Minibinder design against a Micrococcales DUF3806 domain-containing protein

Target sequence: MGASLQPVVEPLGEDERARIAAALAALGAEGVEVDDLHSLGAGLDRAYASWSEAPEGARPDHAAVVERYALGIGEHLDRHTDLDWQVVTDVFGTDLALTEGFKGSFVVVPHNLVAGRWMRGETGWVEPVVGHIVRRRNRR

Starting binder, 64 residues: SMLDLLEKLFKEDGDTSPTALGFIMRFVGQNFDKPLTEKEIREDAKKLKKLVKAYKENPVVTYV

The two are predicted to dock like this:
């Protein structure tokens, strides 16, 4: 059976760049410094706390918040590591990711990180988890 | 949550590997905002387990 699990890796297009730009603008409006993992983490933790404290019927759309912080974390990785933004398509779908270039053998999908931990209500993870990746790949 | 259920289902098979977690997280990221029922998640978990097994036999990428 020759089916490949290798993701298809493509450069960013106009739509992907616009999504990233919009997320960065929104983070900036909140006073979040994308170059500072502590700022990113504190911002995400505040957003989760505010979201979780609202009555269930009054909670805002968490998908937009998850997207905003996922793209902020991804931009941090793009700026501070040897990983680069790419569009990754696999059996699960298409998403923005940070990869080692065209091969894509090491793939960070920031949406996965944020979405999963949001579902569990985890806080305080951005700095240690993302910081670990930065320390291992800090050739930028 | 979807993530908790998926991890439980894989743990019942004895699979707490980083590979399984990576694929679980990829699935969660793509289905995060969908109103999947527990039955649907259990059905998808069966497919996900087959993918994880296939990947372990021929690893081509590391997801984080």
């Amino acid at each position: 059976m020759g089916a490949s699990l290798q993701p298809v890796v493509e450069p960013l297009g106009e739509d992907e760049r616009a999504r990233i730009a919009a997320a960065l603008a929104a983070l900036g409006a909140e006073g979040v410094e994308v170059d500072d993992l502590h700022s990113l983490g504190a911002g995400l933790d505040r957003a989760y706390a505010s979201w979780s404290e609202a009555p269930e019927g009054a909670r805002p759309d968490h998908a937009a918040v998850v997207e905003r912080y996922a793209l902020g974390i991804g931009e941090h990785l793009d700026r501070h590591t040897d990983l680069d933004w790419q569009v990754v398509t696999d059996v699960f779908g298409t998403d923005l990711a940070l990869t080692e270039g065209f091969k894509g053998s090491f793939v960070v999908v920031p949406h996965n990180l944020v979405a999963g931990r949001w579902m569990r209500g985890e806080t305080g993870w951005v700095e240690p988890v993302v910081g670990h990746i930065v320390r291992r790949r800090n050739r930028r | 949550s979807m993530l908790d259920l998926l991890e439980k289902l894989f743990k019942e098979d004895g699979d707490t590997s980083p590979t399984a977690l990576g694929f679980i997280m990829r699935f969660v990221g793509q289905n995060f905002d969908k109103p999947l029922t527990e039955k649907e998640i259990r059905e998808d978990a069966k497919k996900l387990k087959k993918l994880v097994k296939a990947y372990k036999e021929n690893p081509v990428v590391t997801y984080v």

The site has three parts. Target helices present N112, G116, M119 and R120 to the binder's first and second helices. The target's loop residue F92, flanked by the acidic D90 and D95, meets the second and third helices. The binder's tail runs past target L5 and Q6 and pairs, backbone to backbone, with target S105 to V109.

All structures and binding outcomes here are computed, not measured. Each mutant is compared with the baseline, meaning the best design up to that point.

The first mutant is Y55A, in the binder's third helix, where the tyrosine packs against target L5. There is reason to expect that it makes binding much stronger, and it becomes the baseline. Alanine only grazes L5, while binder V28 and Y63 lose contact with target M119 and V109 respectively. These contacts do not explain the gain, though the bulky ring may have hindered the overall fit.

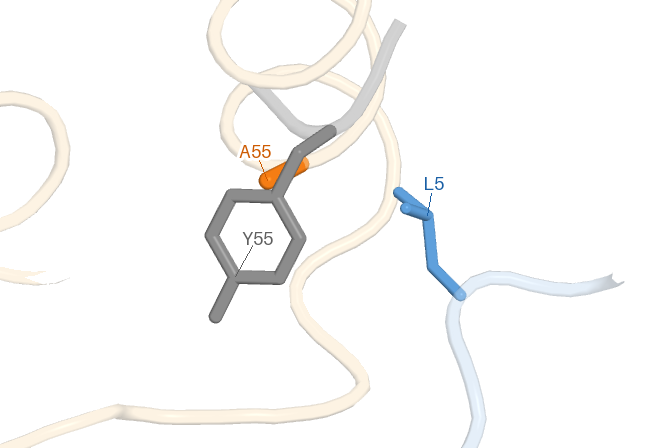
Y55A beside target L5, with the old side chain gray, the new one orange and target residues blue. Here and below, any dashes link polar atoms that lie close in one sampled model; the description keeps to bonds found in a majority of the models.

D33L replaces a binder loop aspartate that lightly brushes target H62 and A63. The predicted consequence is no real difference, so the baseline stays. Leucine packs on target A63, but binder F32 loses its contact with that residue, so one contact may simply be traded for another.

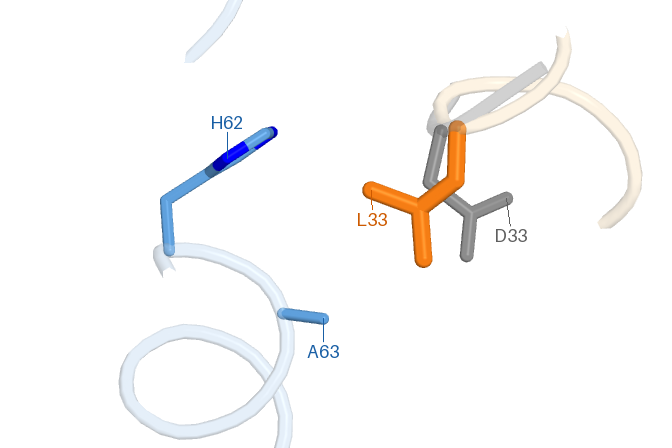
D33L with target H62 and A63.

Y63F removes the hydroxyl from a binder tail tyrosine that hydrogen-bonds to target D90 and packs on V107. This mutant is predicted to bind less tightly than the baseline and is set aside. Phenylalanine still packs on V107 but has no donor for the D90 carboxylate, which probably accounts for the loss.

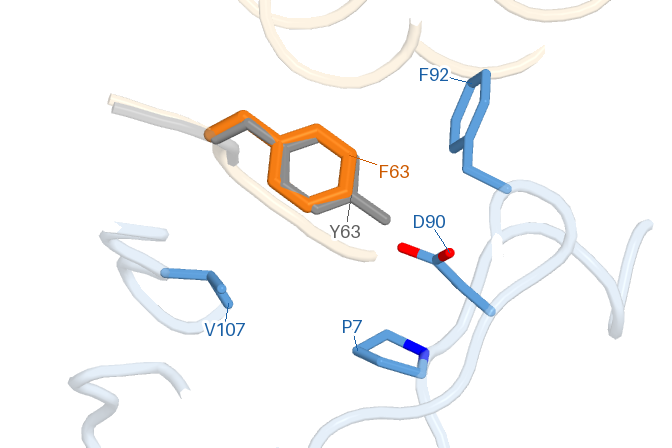
Y63F with target P7, D90, F92 and V107.

D4L and L48Q come together. Binder D4, in the first helix, forms a salt bridge with target R120, and L48, in the third, packs on target F92. Predicted binding drops sharply, and neither is kept. L4 has no stable target contact, while Q48 still lies against F92. Losing the charge pair could hurt, as could putting a polar amide against an aromatic ring, and this mutant cannot separate the two.

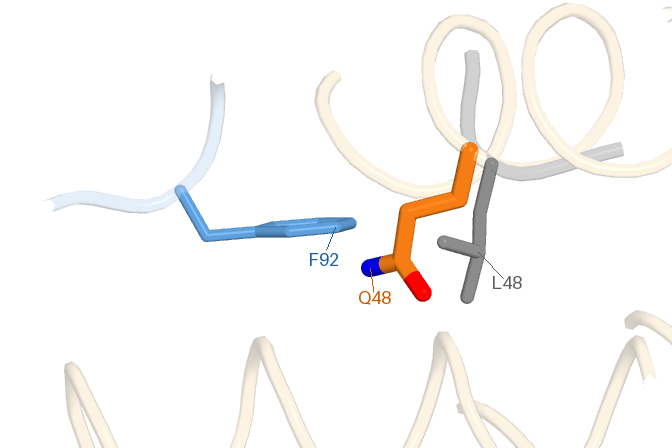
L48Q with target F92.

The next mutant pairs E7Q with F23V. Binder E7 also forms a salt bridge with target R120, and F23, in the second helix, packs on target F92. With both introduced, modelled affinity falls, and the baseline stays. Q7 hydrogen-bonds to R120, and V23 touches target L5 and F92. The interface thus gives up both a charge and an aromatic ring, and either could be responsible.

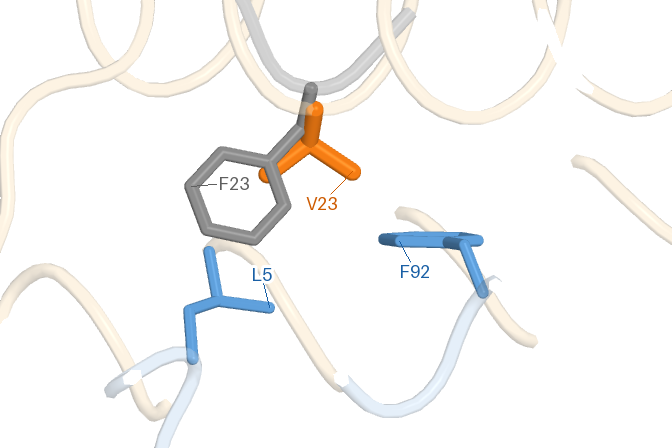
F23V with target L5 and F92.

M25F changes a methionine in the binder's second helix that rests on target N112. The computed outcome is a gain in binding, and M25F joins Y55A in the baseline. Phenylalanine covers target N112, G116 and R117, while binder V28 regains target M119 and binder F32 reaches target W118. Because glycine has no side chain, G116 probably leaves a flat stretch of helix that suits a broad ring.

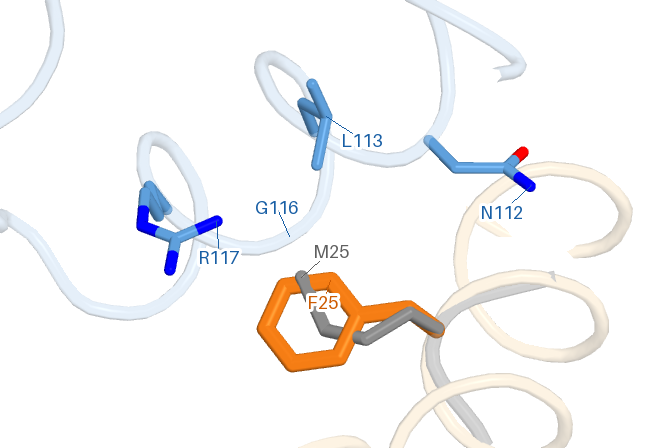
M25F with target N112, L113, G116 and R117.

V60A shortens a binder tail valine that packs on target L5 and Q6 and makes a backbone hydrogen bond with target G104. Binding is expected to weaken, so valine stays. Alanine keeps only the Q6 contact, and binder F32 loses target W118 and M119. A methyl group is probably too short to reach L5.

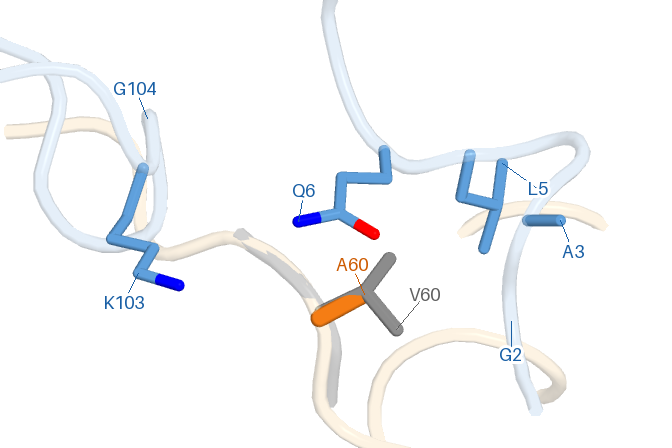
V60A with target G2, A3, L5, Q6, K103 and G104.

Q30R and A55N are made together. Binder Q30, in the second helix, packs on target F92, and A55 grazes target L5. The predicted consequence is stronger binding, and both enter the baseline. R30 forms a salt bridge with target D95, hydrogen-bonds to the backbone of F92 and T94, and packs on F92 and G93. N55 still only grazes L5. A positive charge beside this acidic patch is a plausible explanation, but neither replacement is tested alone.

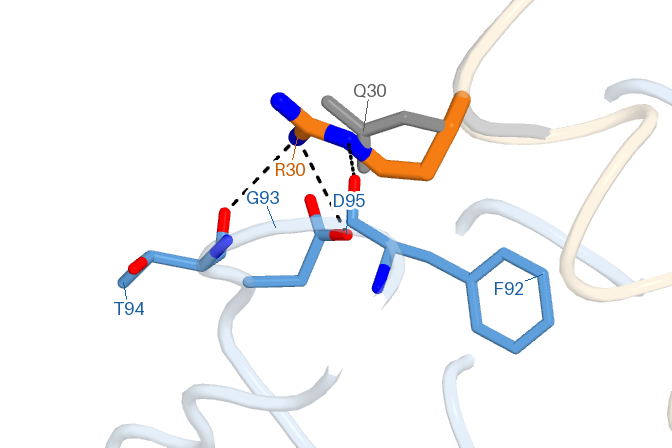
Q30R with target F92, G93, T94 and D95.

E7V removes the binder glutamate that pairs with target R120. This mutant is expected to bind about as well as the baseline, which stands. Valine makes only faint contact with R120, so that salt bridge appears dispensable, perhaps because binder D4 also pairs with the arginine. This casts suspicion on F23V in the earlier double mutant, although the replacement at position 7 and the baseline were different there.

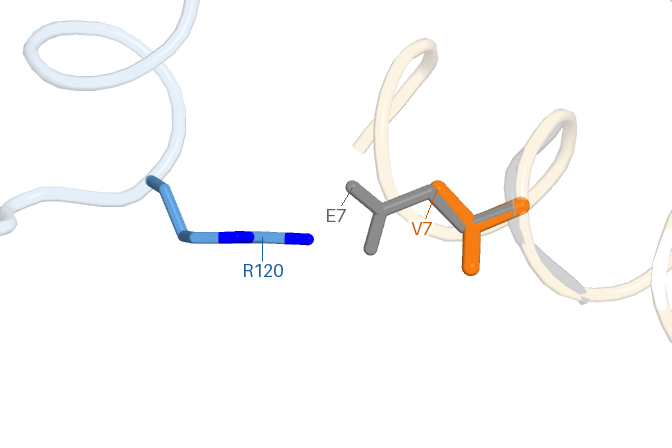
E7V with target R120.

D4E is combined with R26H. Binder D4 pairs with target R120. Binder R26, in the second helix, forms salt bridges with target D90 and D95, packs on F92 and V109, and hydrogen-bonds to the G93 backbone. Predicted binding drops steeply, and neither is kept. E4 keeps its charge but finds no lasting contact. H26 hydrogen-bonds to target D90 and N112 and retains the packing, but being shorter and mostly neutral, it forms no salt bridge. Both losses may contribute.

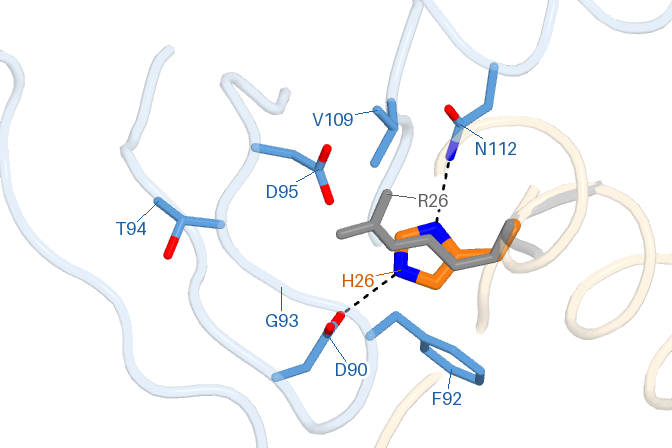
R26H with target D90, F92, G93, T94, D95, V109 and N112.

T62Y changes a binder tail threonine that packs on target F106 and makes backbone hydrogen bonds with target S105 and V107. Modelled affinity holds steady, and the baseline is unchanged. Tyrosine makes the same contacts. The position seems to work mainly through its backbone, so a larger side chain adds little.

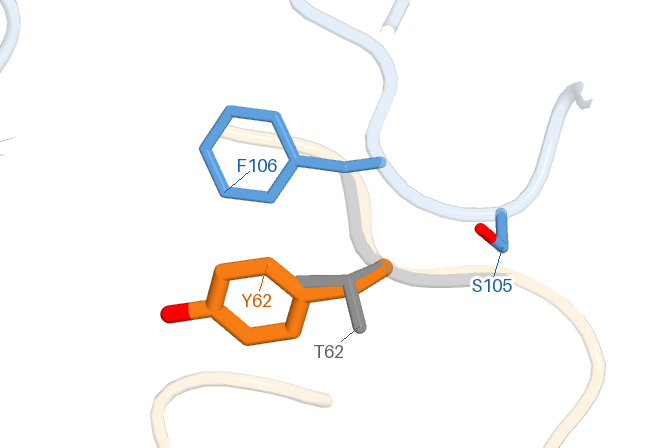
T62Y with target S105 and F106.

S1T is paired with R26K. Binder S1 touches target M119, and R26 links target D90 and D95 while contacting F92, G93 and V109. The computed outcome is a large loss of binding, and the pair is set aside. T1 still touches M119. K26 keeps the salt bridges and F92 but loses G93 and V109, and binder F25 and F27 lose target N112 and F92 respectively. The disruption centres on position 26, making lysine the likelier cause.

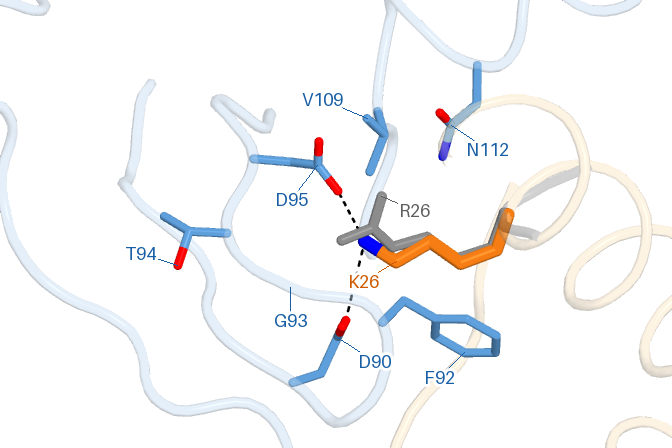
R26K with target D90, F92, G93, T94, D95, V109 and N112.

V60K puts a long, charged side chain where the binder's valine packs on target L5 and Q6. Binding is expected to be neither stronger nor weaker, so valine stays. Lysine keeps both contacts, presumably through its hydrocarbon stem. Binder F32 loses target W118 and M119, just as with V60A, which suggests that alanine's problem is its short reach rather than that shift.

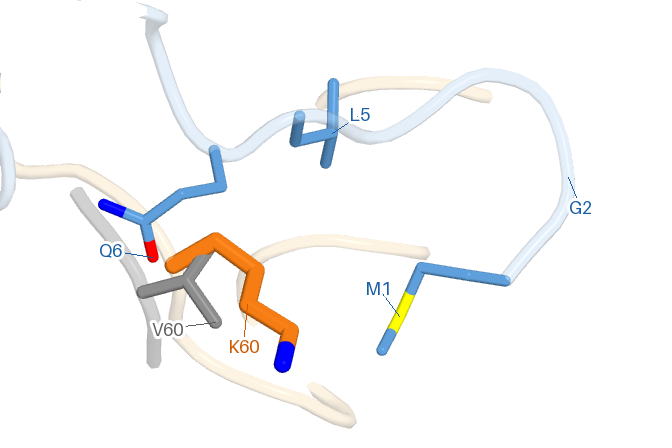
V60K with target M1, G2, L5 and Q6.

R26K is next made alone, replacing the binder arginine that spans target D90 and D95. The predicted consequence is a large loss, and arginine stays. Again the salt bridges survive, while the contacts with target G93 and V109 disappear and binder F25 and F27 lose the same partners. R26K is therefore enough to account for the result with S1T. Charge alone seems insufficient here: arginine's flat guanidinium group can hydrogen-bond in several directions and may hold the surrounding packing in place.

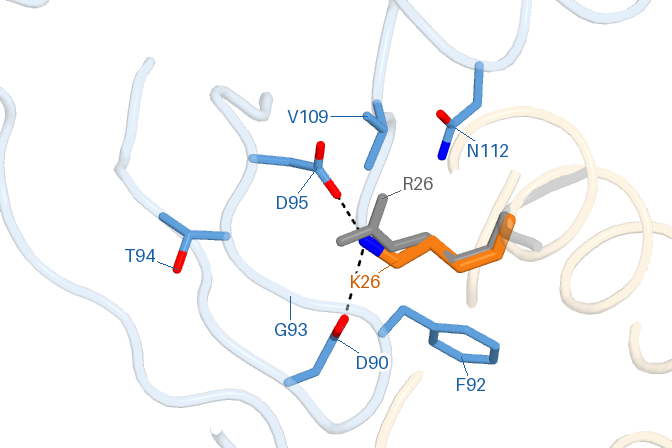
R26K alone, with target D90, F92, G93, T94, D95, V109 and N112.

L48A trims the binder leucine that packs on target F92. This mutant is predicted to bind far more weakly than the baseline and is not kept. Its placement on the target is too uncertain to read contacts from. Leucine may be needed to enclose F92, to support the binder's own fold, or both. A need for hydrophobic bulk would also fit the result for the mutant containing L48Q.

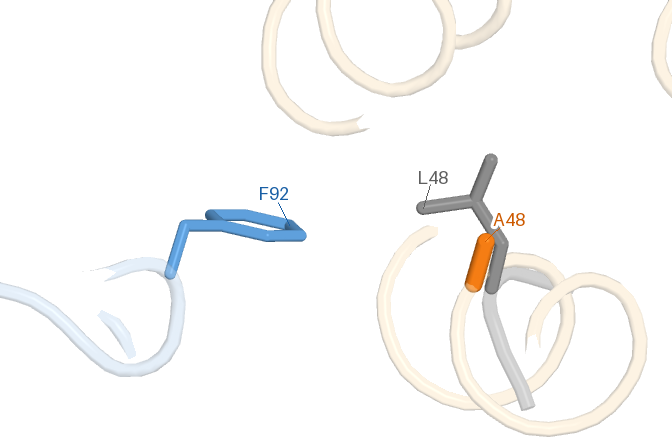
L48A with target F92.

R30K replaces the binder arginine that pairs with target D95, packs on F92 and G93, and hydrogen-bonds to the F92 and T94 backbone. Predicted binding stays level, and the baseline is retained. Lysine loses only the hydrogen bond to F92. Unlike position 26, this position appears to accept either long, positive side chain.

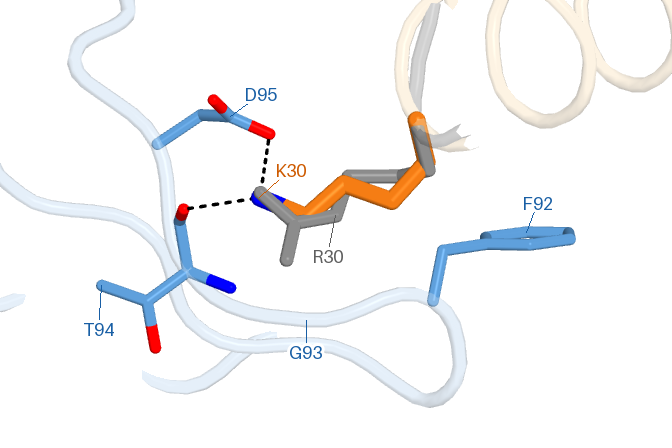
R30K with target F92, G93, T94 and D95.

The best design overall carries M25F, Q30R and Y55N, the last reached by way of alanine. Its modelled interface is confident, and it is predicted to bind much more strongly than the starting binder.

Final binder: SMLDLLEKLFKEDGDTSPTALGFIFRFVGRNFDKPLTEKEIREDAKKLKKLVKANKENPVVTYV

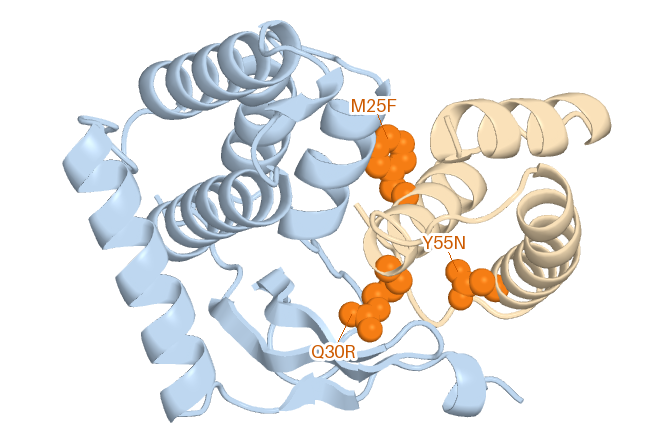
The final complex, with the target pale blue, the binder pale orange and side chains that differ from the start as orange spheres.

The predictions favor a binder built around target F92, D90 and D95. That means arginine at binder position 26, leucine at 48, and tyrosine at 63 to hydrogen-bond with D90. Arginine or lysine suits position 30, and phenylalanine is the safer choice at 23. On the target's helical face, they favor phenylalanine at binder 25, lying over target G116. Near target L5, they favor a side chain smaller than tyrosine at binder 55 and one larger than alanine at 60. The tail's backbone pairing is worth preserving, as is binder D4, although D4 is never changed alone. Binder positions 7, 33 and 62 tolerate the single replacements tried but gain nothing from them. The clearest things to avoid are lysine at 26, alanine at 48 or 60, and loss of the hydroxyl at 63.